An aspartate on one of the target's helices stood out at this site, held by two arginines of the starting 83-residue minibinder. The target was a DUF1653 domain-containing protein from Anaerostipes, possibly just one domain of it. All structures and outcomes here were computed, and none came from an assay.

Target: MKQRAVPRPGDFYKHFKDKLYQIITVAEHSETGEVLVIYQALYGEYKTYARPLSMFLSEVDHDKYPGVSAKYRFERVDVKTYQNITELHQIGNILERHREIPKPEPKEPEPLPEKEMPKPGEHRQEKEQQDLLIRFLDAESNEERLEILRRNEDRISETVLDSIGLSMDFPLSGDDRGKKLRDLEGFIKTKMKYEKARR

Starting binder: SAYEEFKEAFRAGDEEGLRRILEEYHDEVREESDDEEDEEEARAYLERAYLLLGYFLASDNFDDESLELLFRAFLRYIRSFFQ

Here is the predicted structure of the unmutated complex.
């Protein structure tokens, strides 16, 4: 019968999406009695997470992820791979420098500008920008998202571009609307390319 | 009726109520999903929805048709993470 070992403090695990984590401990929730795995991401901000033990040890849902060859959602990484993790940290630092665009680190964003009484022409333009963003959020595919950007290149405001970047976890920086648009389109094209390559 | 609750909260400027409506839907979709190991990304999607909601609240003056489209767009956005 299948039975997976309980994670031990200090163990390293690789998620099937190739993210790396280190086990801090296994704990019991004091109010519910639920057994939780406490683990830390070895990327980004190195956040600490808690997950029920049974869910941490569960298998990949291959109906949802048919191109994934891994059997388990988290697989233990041995000492040899730990040495390779040091190499991956060096590579990760290089990739973070290439990303230039910071994640939205403040959990509380700056307040949006206070609403001003719009002039007639500004009201029509504001509604058009709102409709653009609504259509983007309502899109069902990256192909549709790209088409929305391309059809509206000459009219989409920098504010809406920033909101779109936020919606895709791809924060935009600087004051160049054209660059923001090109960066967004490039990001979406990359996602589409990745989607076609998945098995 | 969830749309009616959304509309009432939106017209009242009740951002906390709107966040609760979106969180409840997010939690329902998450429970439908077999993939609970994406919880960190799922929460990030919800937090981004909160920030986008603030943009629309600051802009105001939606007619009922546009507000229904907005509601649908938020629900689809939240669900798209779990698809």
């Amino acid at each position: 019968m299948k039975q997976r070992a309980v994670p031990r403090p200090g163990d390293f695990y690789k998620h099937f999406k190739d993210k790396l984590y280190q086990i801090i401990t296994v704990a019991e929730h004091s109010e519910t009695g639920e057994v939780l795995v406490i683990y830390q991401a070895l990327y980004g901000e190195y956040k600490t997470y808690a997950r029920p033990l049974s869910m941490f040890l569960s298998e990949v849902d291959h109906d949802k992820y048919p191109g994934v060859s891994a059997k388990y959602r988290f697989e233990r990484v041995d000492v040899k791979t730990y040495q390779n993790i040091t190499e991956l940290h060096q590579i990760g630092n290089i990739l973070e420098r290439h990303r230039e665009i910071p994640k939205p680190e403040p959990k509380e964003p700056e307040p949006l500008p206070e609403k001003e009484m719009p002039k007639p022409g500004e009201h029509r333009q504001e509604k058009e920008q709102q409709d653009l963003l609504i259509r983007f959020l309502d899109a069902e595919s990256n192909e549709e998202r790209l088409e929305i950007l391309r059809r509206n290149e000459d009219r989409i405001s920098e504010t809406v571009l920033d909101s779109i970047g936020l919606s895709m976890d791809f924060p935009l920086s600087g004051d160049d609307r054209g660059k923001k648009l090109r960066d967004l389109e490039g990001f979406i094209k990359t996602k589409m390319k990745y989607e076609k390559a998945r098995r | 009726s969830a749309y009616e609750e959304f509309k009432e909260a939106f017209r009242a400027g009740d951002e906390e109520g709107l966040r609760r409506i979106l969180e409840e839907y997010h939690d329902e979709v998450r429970e439908e999903s077999d993939d609970e190991e994406d919880e960190e990304e799922a929460r990030a999607y919800l937090e981004r929805a909160y920030l986008l909601l603030g943009y629309f609240l600051a802009s105001d003056n939606f007619d009922d048709e546009s507000l229904e489209l907005l509601f649908r767009a938020f629900l689809r956005y939240i669900r798209s993470f779990f698809q």

Each round modified the parent sequence, meaning the best design so far. Changed residues are always the binder's, and their contact partners are the target's.

## Round 1

Aspartate went in place of Glu37, tyrosine in place of Ser59 and serine in place of Phe62. Glu37 had grazed Arg51 and Arg73, Ser59 had hydrogen-bonded to Glu126 and Gln130, and Phe62 had rested on Gln130. The set was predicted to be deleterious. Tyr59 kept both neighbours without the hydrogen bonds, and Ser62 lost contact; either loss could be responsible.

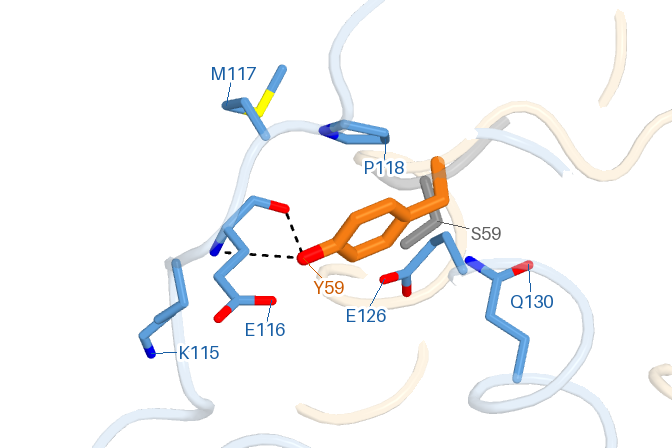
Tyrosine in place of Ser59 near Glu126 and Gln130, with the old side chain gray, the new orange and target residues blue. Only one of the repeated predictions is pictured each time, with dashes for its possible hydrogen bonds; the text counts only contacts that most of the models share.

## Round 2

Next came alanine in place of Glu24, tyrosine in place of Glu37 and proline in place of Asp38. None had more than glancing contacts. The predicted effect was neutral. The replacements found no steady partners, suggesting that these acids contributed little.

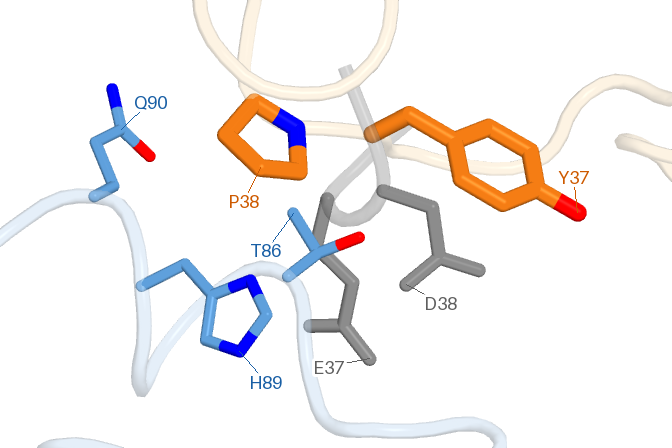
Proline in place of Asp38 and tyrosine in place of Glu37, with target Thr86, His89 and Gln90.

## Round 3

This round put lysine in place of Asp34, tyrosine in place of Arg48 and histidine in place of Leu69. Only Arg48 had been firmly engaged, lying against Leu166 and salt-bridging Asp169. The combination was predicted to be deleterious. No reliable binding mode emerged, perhaps because tyrosine cannot replace that charge pair.

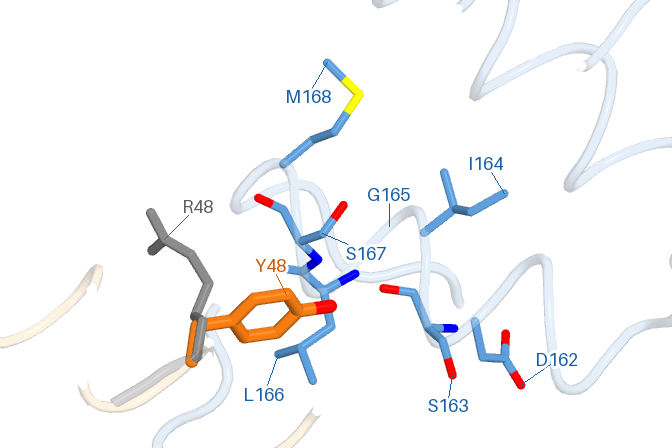
Tyrosine in place of Arg48, with target Ser163, Leu166 and Ser167.

## Round 4

Tyrosine went in place of Glu37, methionine in place of Phe62 and aspartate in place of Ser80. Only Phe62 had a steady partner, Gln130. Predicted to be beneficial, this variant became the parent sequence. In a shifted pose, Asp80 salt-bridged Arg145, while Tyr37 was free and Met62 only brushed Gln130. Binder Asp63 also paired with Lys127, and binder Gln83 met Tyr65. The added charge pairs plausibly helped, though no change was isolated.

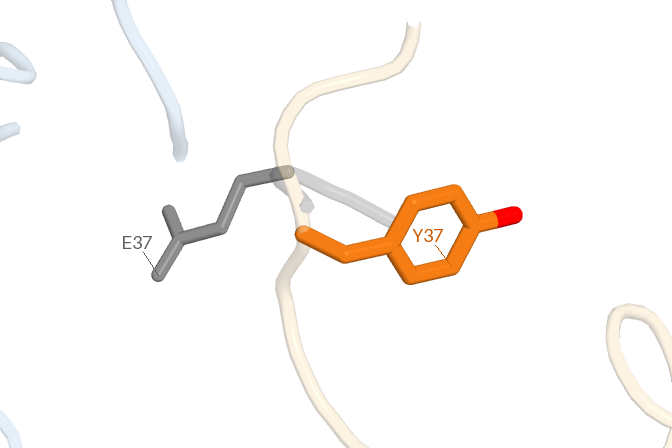
Tyrosine in place of Glu37, with no target residue near enough to draw.

## Round 5

The changes were histidine in place of Glu40, valine in place of Arg76 and alanine in place of Tyr77. Glu40 had been free, but Arg76 had bridged Asp138 and Glu140, and Tyr77 had touched Leu137 and hydrogen-bonded to Ser167's backbone. The prediction was strongly deleterious. The binder could not be placed reliably, probably because two helix 4 anchors vanished together.

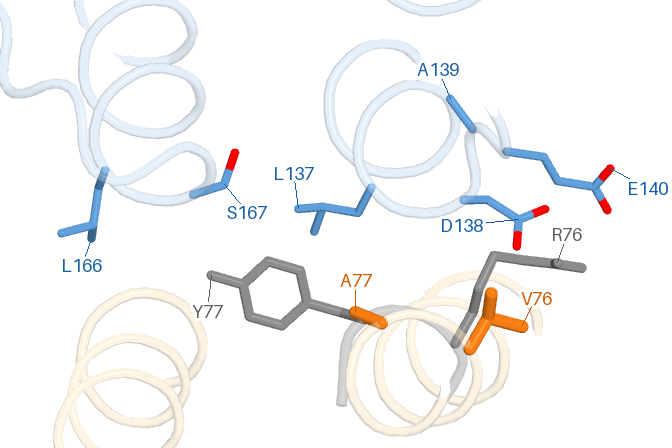
Valine in place of Arg76 and alanine in place of Tyr77, with target Asp138, Glu140 and Ser167.

## Round 6

Tyrosine went in place of Arg11, isoleucine in place of Glu36 and glycine in place of Asp60. Only Glu36 had a partner, Tyr49. Together they were predicted to be neutral. Gly60's backbone bonded to Gln130, but Ile36 made no steady contact and binder Ser59 lost its bond to Glu126, so gains and losses may have cancelled.

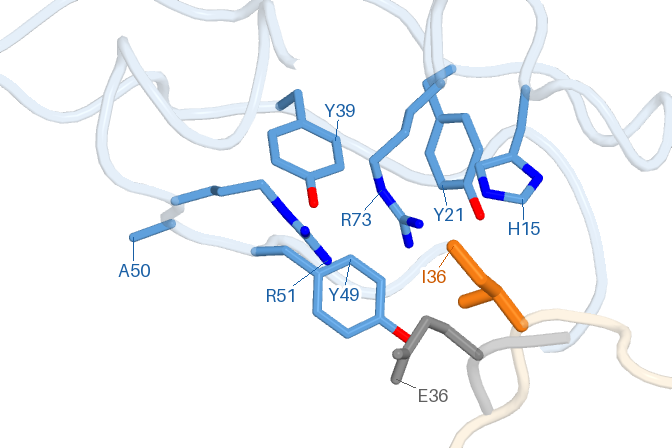
Isoleucine in place of Glu36, with target Tyr49, Ala50 and Arg51.

## Round 7

This variant carried valine in place of Tyr37, tryptophan in place of both Asp38 and Glu47, and tyrosine in place of Arg48. Arg48 alone had held the target, at Leu166 and Asp169. A strongly deleterious effect was predicted. As in round 3, no dependable pose resulted, casting suspicion on the shared Tyr48.

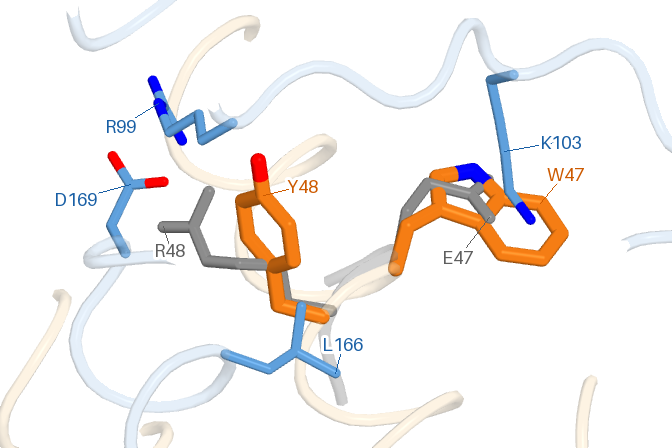
Tyrosine in place of Arg48 and tryptophan in place of Glu47, with target Leu166 and Asp169.

## Round 8

Alanine went in place of both Asp34 and Phe82, methionine in place of Glu36 and aspartate in place of Glu39. The backbones of Asp34 and Phe82 had bonded to Arg51 and Tyr65 respectively, and Glu36 had touched Tyr49. These changes were predicted to be strongly deleterious. Met36 settled against His15 and Lys17 and both backbone bonds disappeared, suggesting a poorer overall fit.

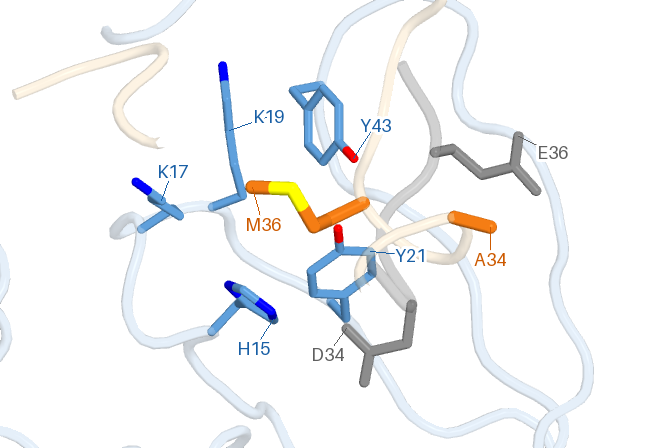
Methionine in place of Glu36 and alanine in place of Asp34, with target His15 and Lys17.

## Round 9

Here alanine stood in place of Glu47, isoleucine in place of Leu51, phenylalanine in place of Leu70 and tyrosine in place of Gln83. The latter three had touched Leu166, Ile134 and Tyr65 respectively. The computed outcome was strongly deleterious. Reshaping two packed leucines may have spoiled the fit, but there was no trustworthy pose to check.

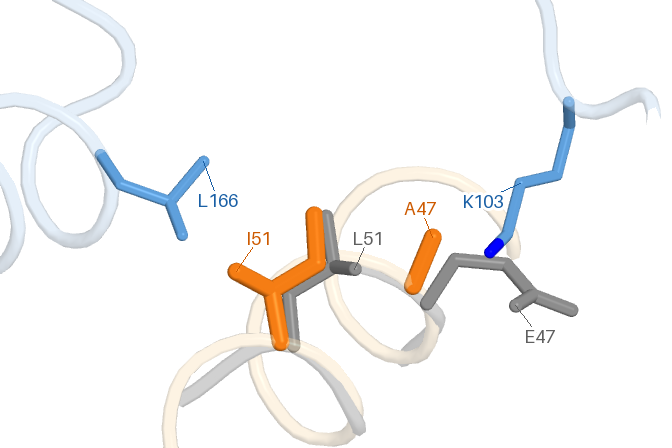
Isoleucine in place of Leu51 and alanine in place of Glu47, with target Lys103 and Leu166.

## Round 10

Phenylalanine went in place of Tyr37, leucine in place of Glu39 and lysine in place of Arg48. Only Arg48 had partners, Leu166 and Asp169. The trio was predicted to be strongly deleterious. Lys48 kept both, so local contacts do not explain the result, although the shifted pose separated binder Asp80 from Arg145.

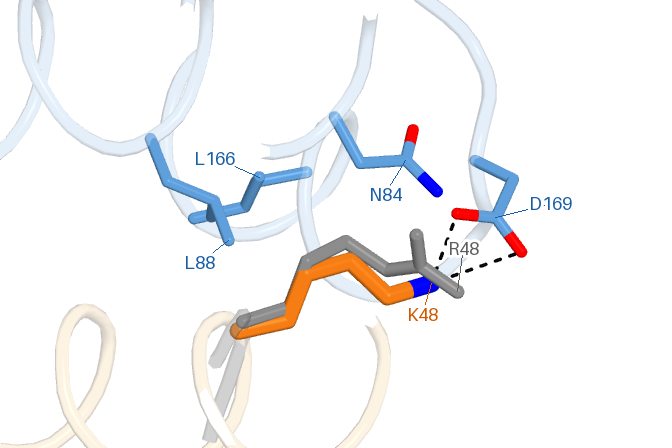
Lysine in place of Arg48, with target Leu166 and Asp169.

## Round 11

This round put histidine in place of Asp35, isoleucine in place of Glu36, proline in place of Asn61 and arginine in place of Leu69. Asp35 had paired with Arg73 and Glu36 had touched Tyr49; the others made only faint contacts. The set was predicted to be beneficial and became the parent sequence.

His35 hydrogen-bonded to Tyr21 and Tyr39, while Ile36 lay along Ala50, Arg51 and Pro52, bonding backbone to backbone with Ala50. Binder Asp34 now salt-bridged Arg51 and Arg73. Arg69 paired with Asp131 despite nearby Arg135, and Pro61 was free. Seating the loop on the target's strands probably helped, though Ile36 had not achieved that in round 6.

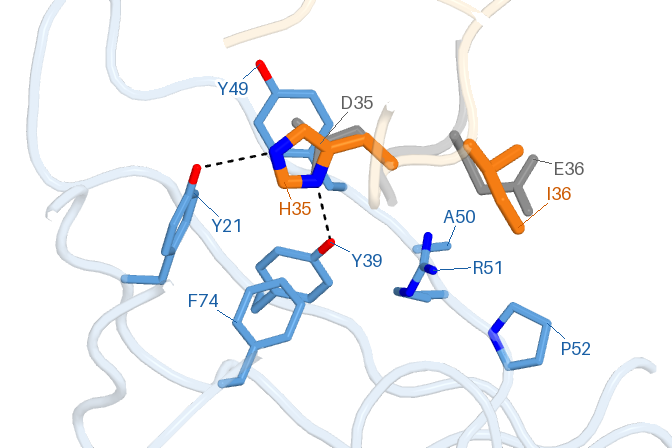
Histidine in place of Asp35 and isoleucine in place of Glu36, with target Tyr21, Tyr39, Ala50 and Pro52.

## Round 12

Glutamate went in place of both Tyr3 and Asp64, phenylalanine in place of Leu70 and asparagine in place of Arg76. Leu70 had covered Ile134, and Arg76 had bridged Asp138 and Glu140. The prediction came out strongly deleterious. Phe70 still met Ile134 and Asn76 bonded to the target's backbone, so the lost salt bridges seem the likeliest cause.

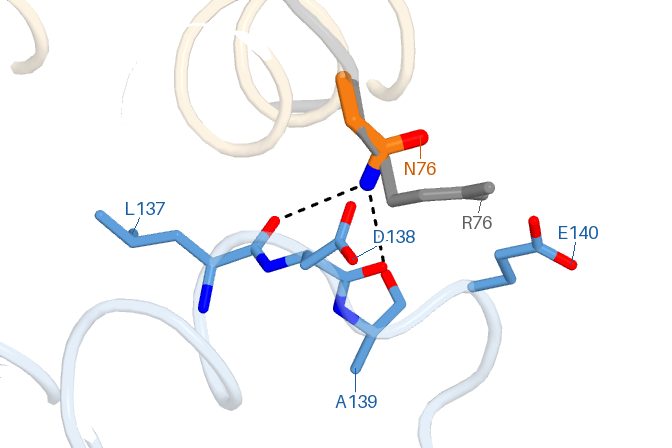
Asparagine in place of Arg76, with target Asp138 and Glu140.

## Round 13

The changes were arginine in place of Ser33, tyrosine in place of Asp34, glycine in place of Arg48 and isoleucine in place of Met62. Asp34 had held His15, Arg51 and Arg73, Arg48 had paired with Asp169, and Met62 had touched Gln130. This was predicted to be strongly deleterious. No replacement made a firm contact, and losing salt bridges on two patches probably mattered.

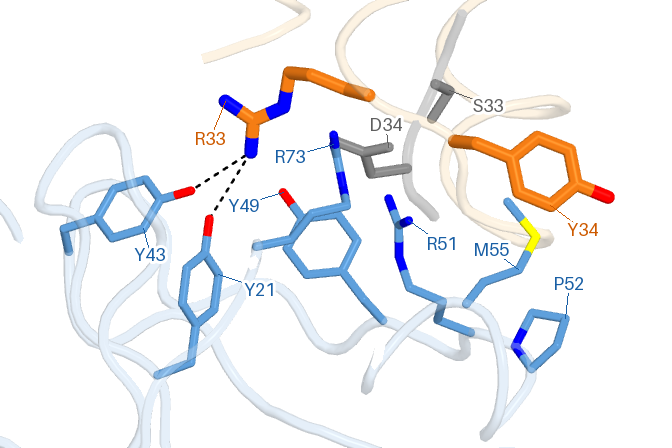
Tyrosine in place of Asp34 and arginine in place of Ser33, with target Arg51 and Arg73.

## Round 14

Phenylalanine went in place of Tyr25, alanine in place of Asp34 and threonine in place of Glu41. Only Asp34 had engaged the target, notably Arg51 and Arg73. The predicted effect was strongly deleterious. Ala34 held nothing, and binder Asp80 lost Arg145. The missing carboxylate is the natural suspect, though the other changes could have affected the binder's fold.

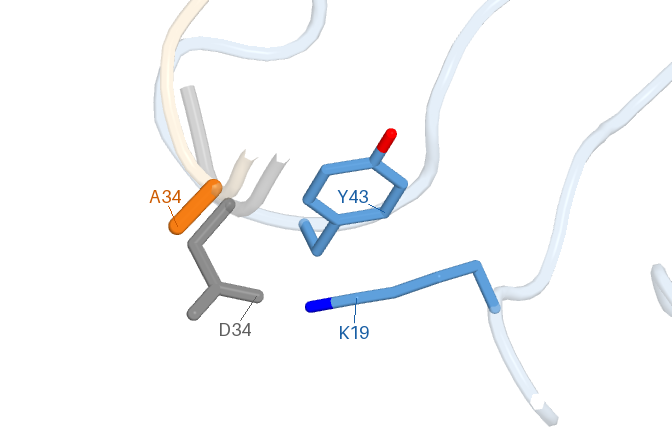
Alanine in place of Asp34, with target Lys19 and Tyr43.

## Round 15

This variant had phenylalanine in place of Ile36, threonine in place of Ser66, tyrosine in place of Leu70 and histidine in place of Asp80. Ile36 had lain along Ala50 to Pro52, Ser66 had grazed Lys127, Leu70 had covered Ile134, and Asp80 had paired with Arg145. It was predicted to be strongly deleterious. Tyr70 stayed on Ile134, but Phe36 disengaged and His80 formed no salt bridge, both plausible causes.

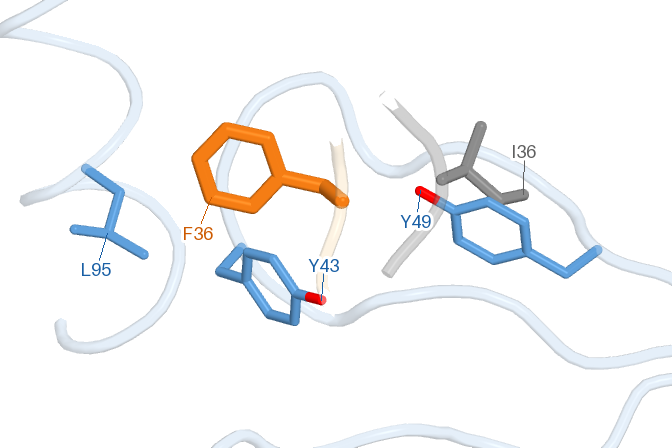
Phenylalanine in place of Ile36, with target Tyr43 and Tyr49.

## What the predictions favor

The best design combined rounds 4 and 11 and was predicted to be far better than the start.

Final binder: SAYEEFKEAFRAGDEEGLRRILEEYHDEVREESDHIYDEEEARAYLERAYLLLGYFLASDPMDDESLERLFRAFLRYIRDFFQ

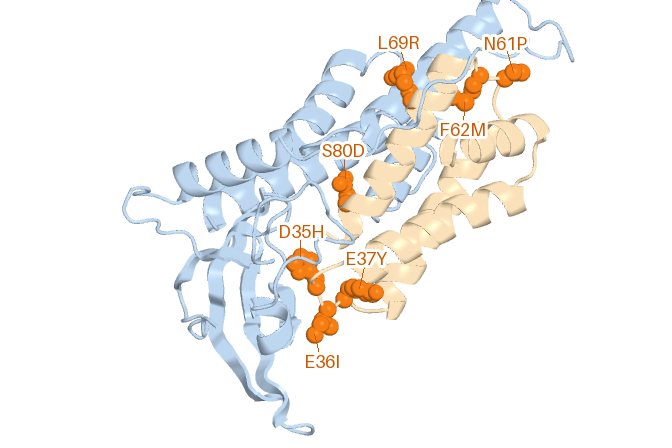
The final complex, with the target pale blue, the binder pale orange and side chains differing from the start as orange spheres.

The predictions favored a hydrophobic binder face (Leu51, Leu52, Tyr55, Phe56, Leu70 and Tyr77) over target Leu133, Ile134, Leu137 and Leu166. Complementary charges surrounded it: binder arginines 48, 69 and 76 faced target acids, while aspartates 63 and 80 faced Lys127 and Arg145. Against the target's strands, the favored loop offered an acid at 34, a hydrogen-bonding ring at 35 and a branched aliphatic side chain at 36.

The predictions argued against replacing binder Asp34, Arg48 or Arg76, removing the acid at 80, or putting an aromatic at 70. Because changes always came in groups, each of these preferences remains an inference.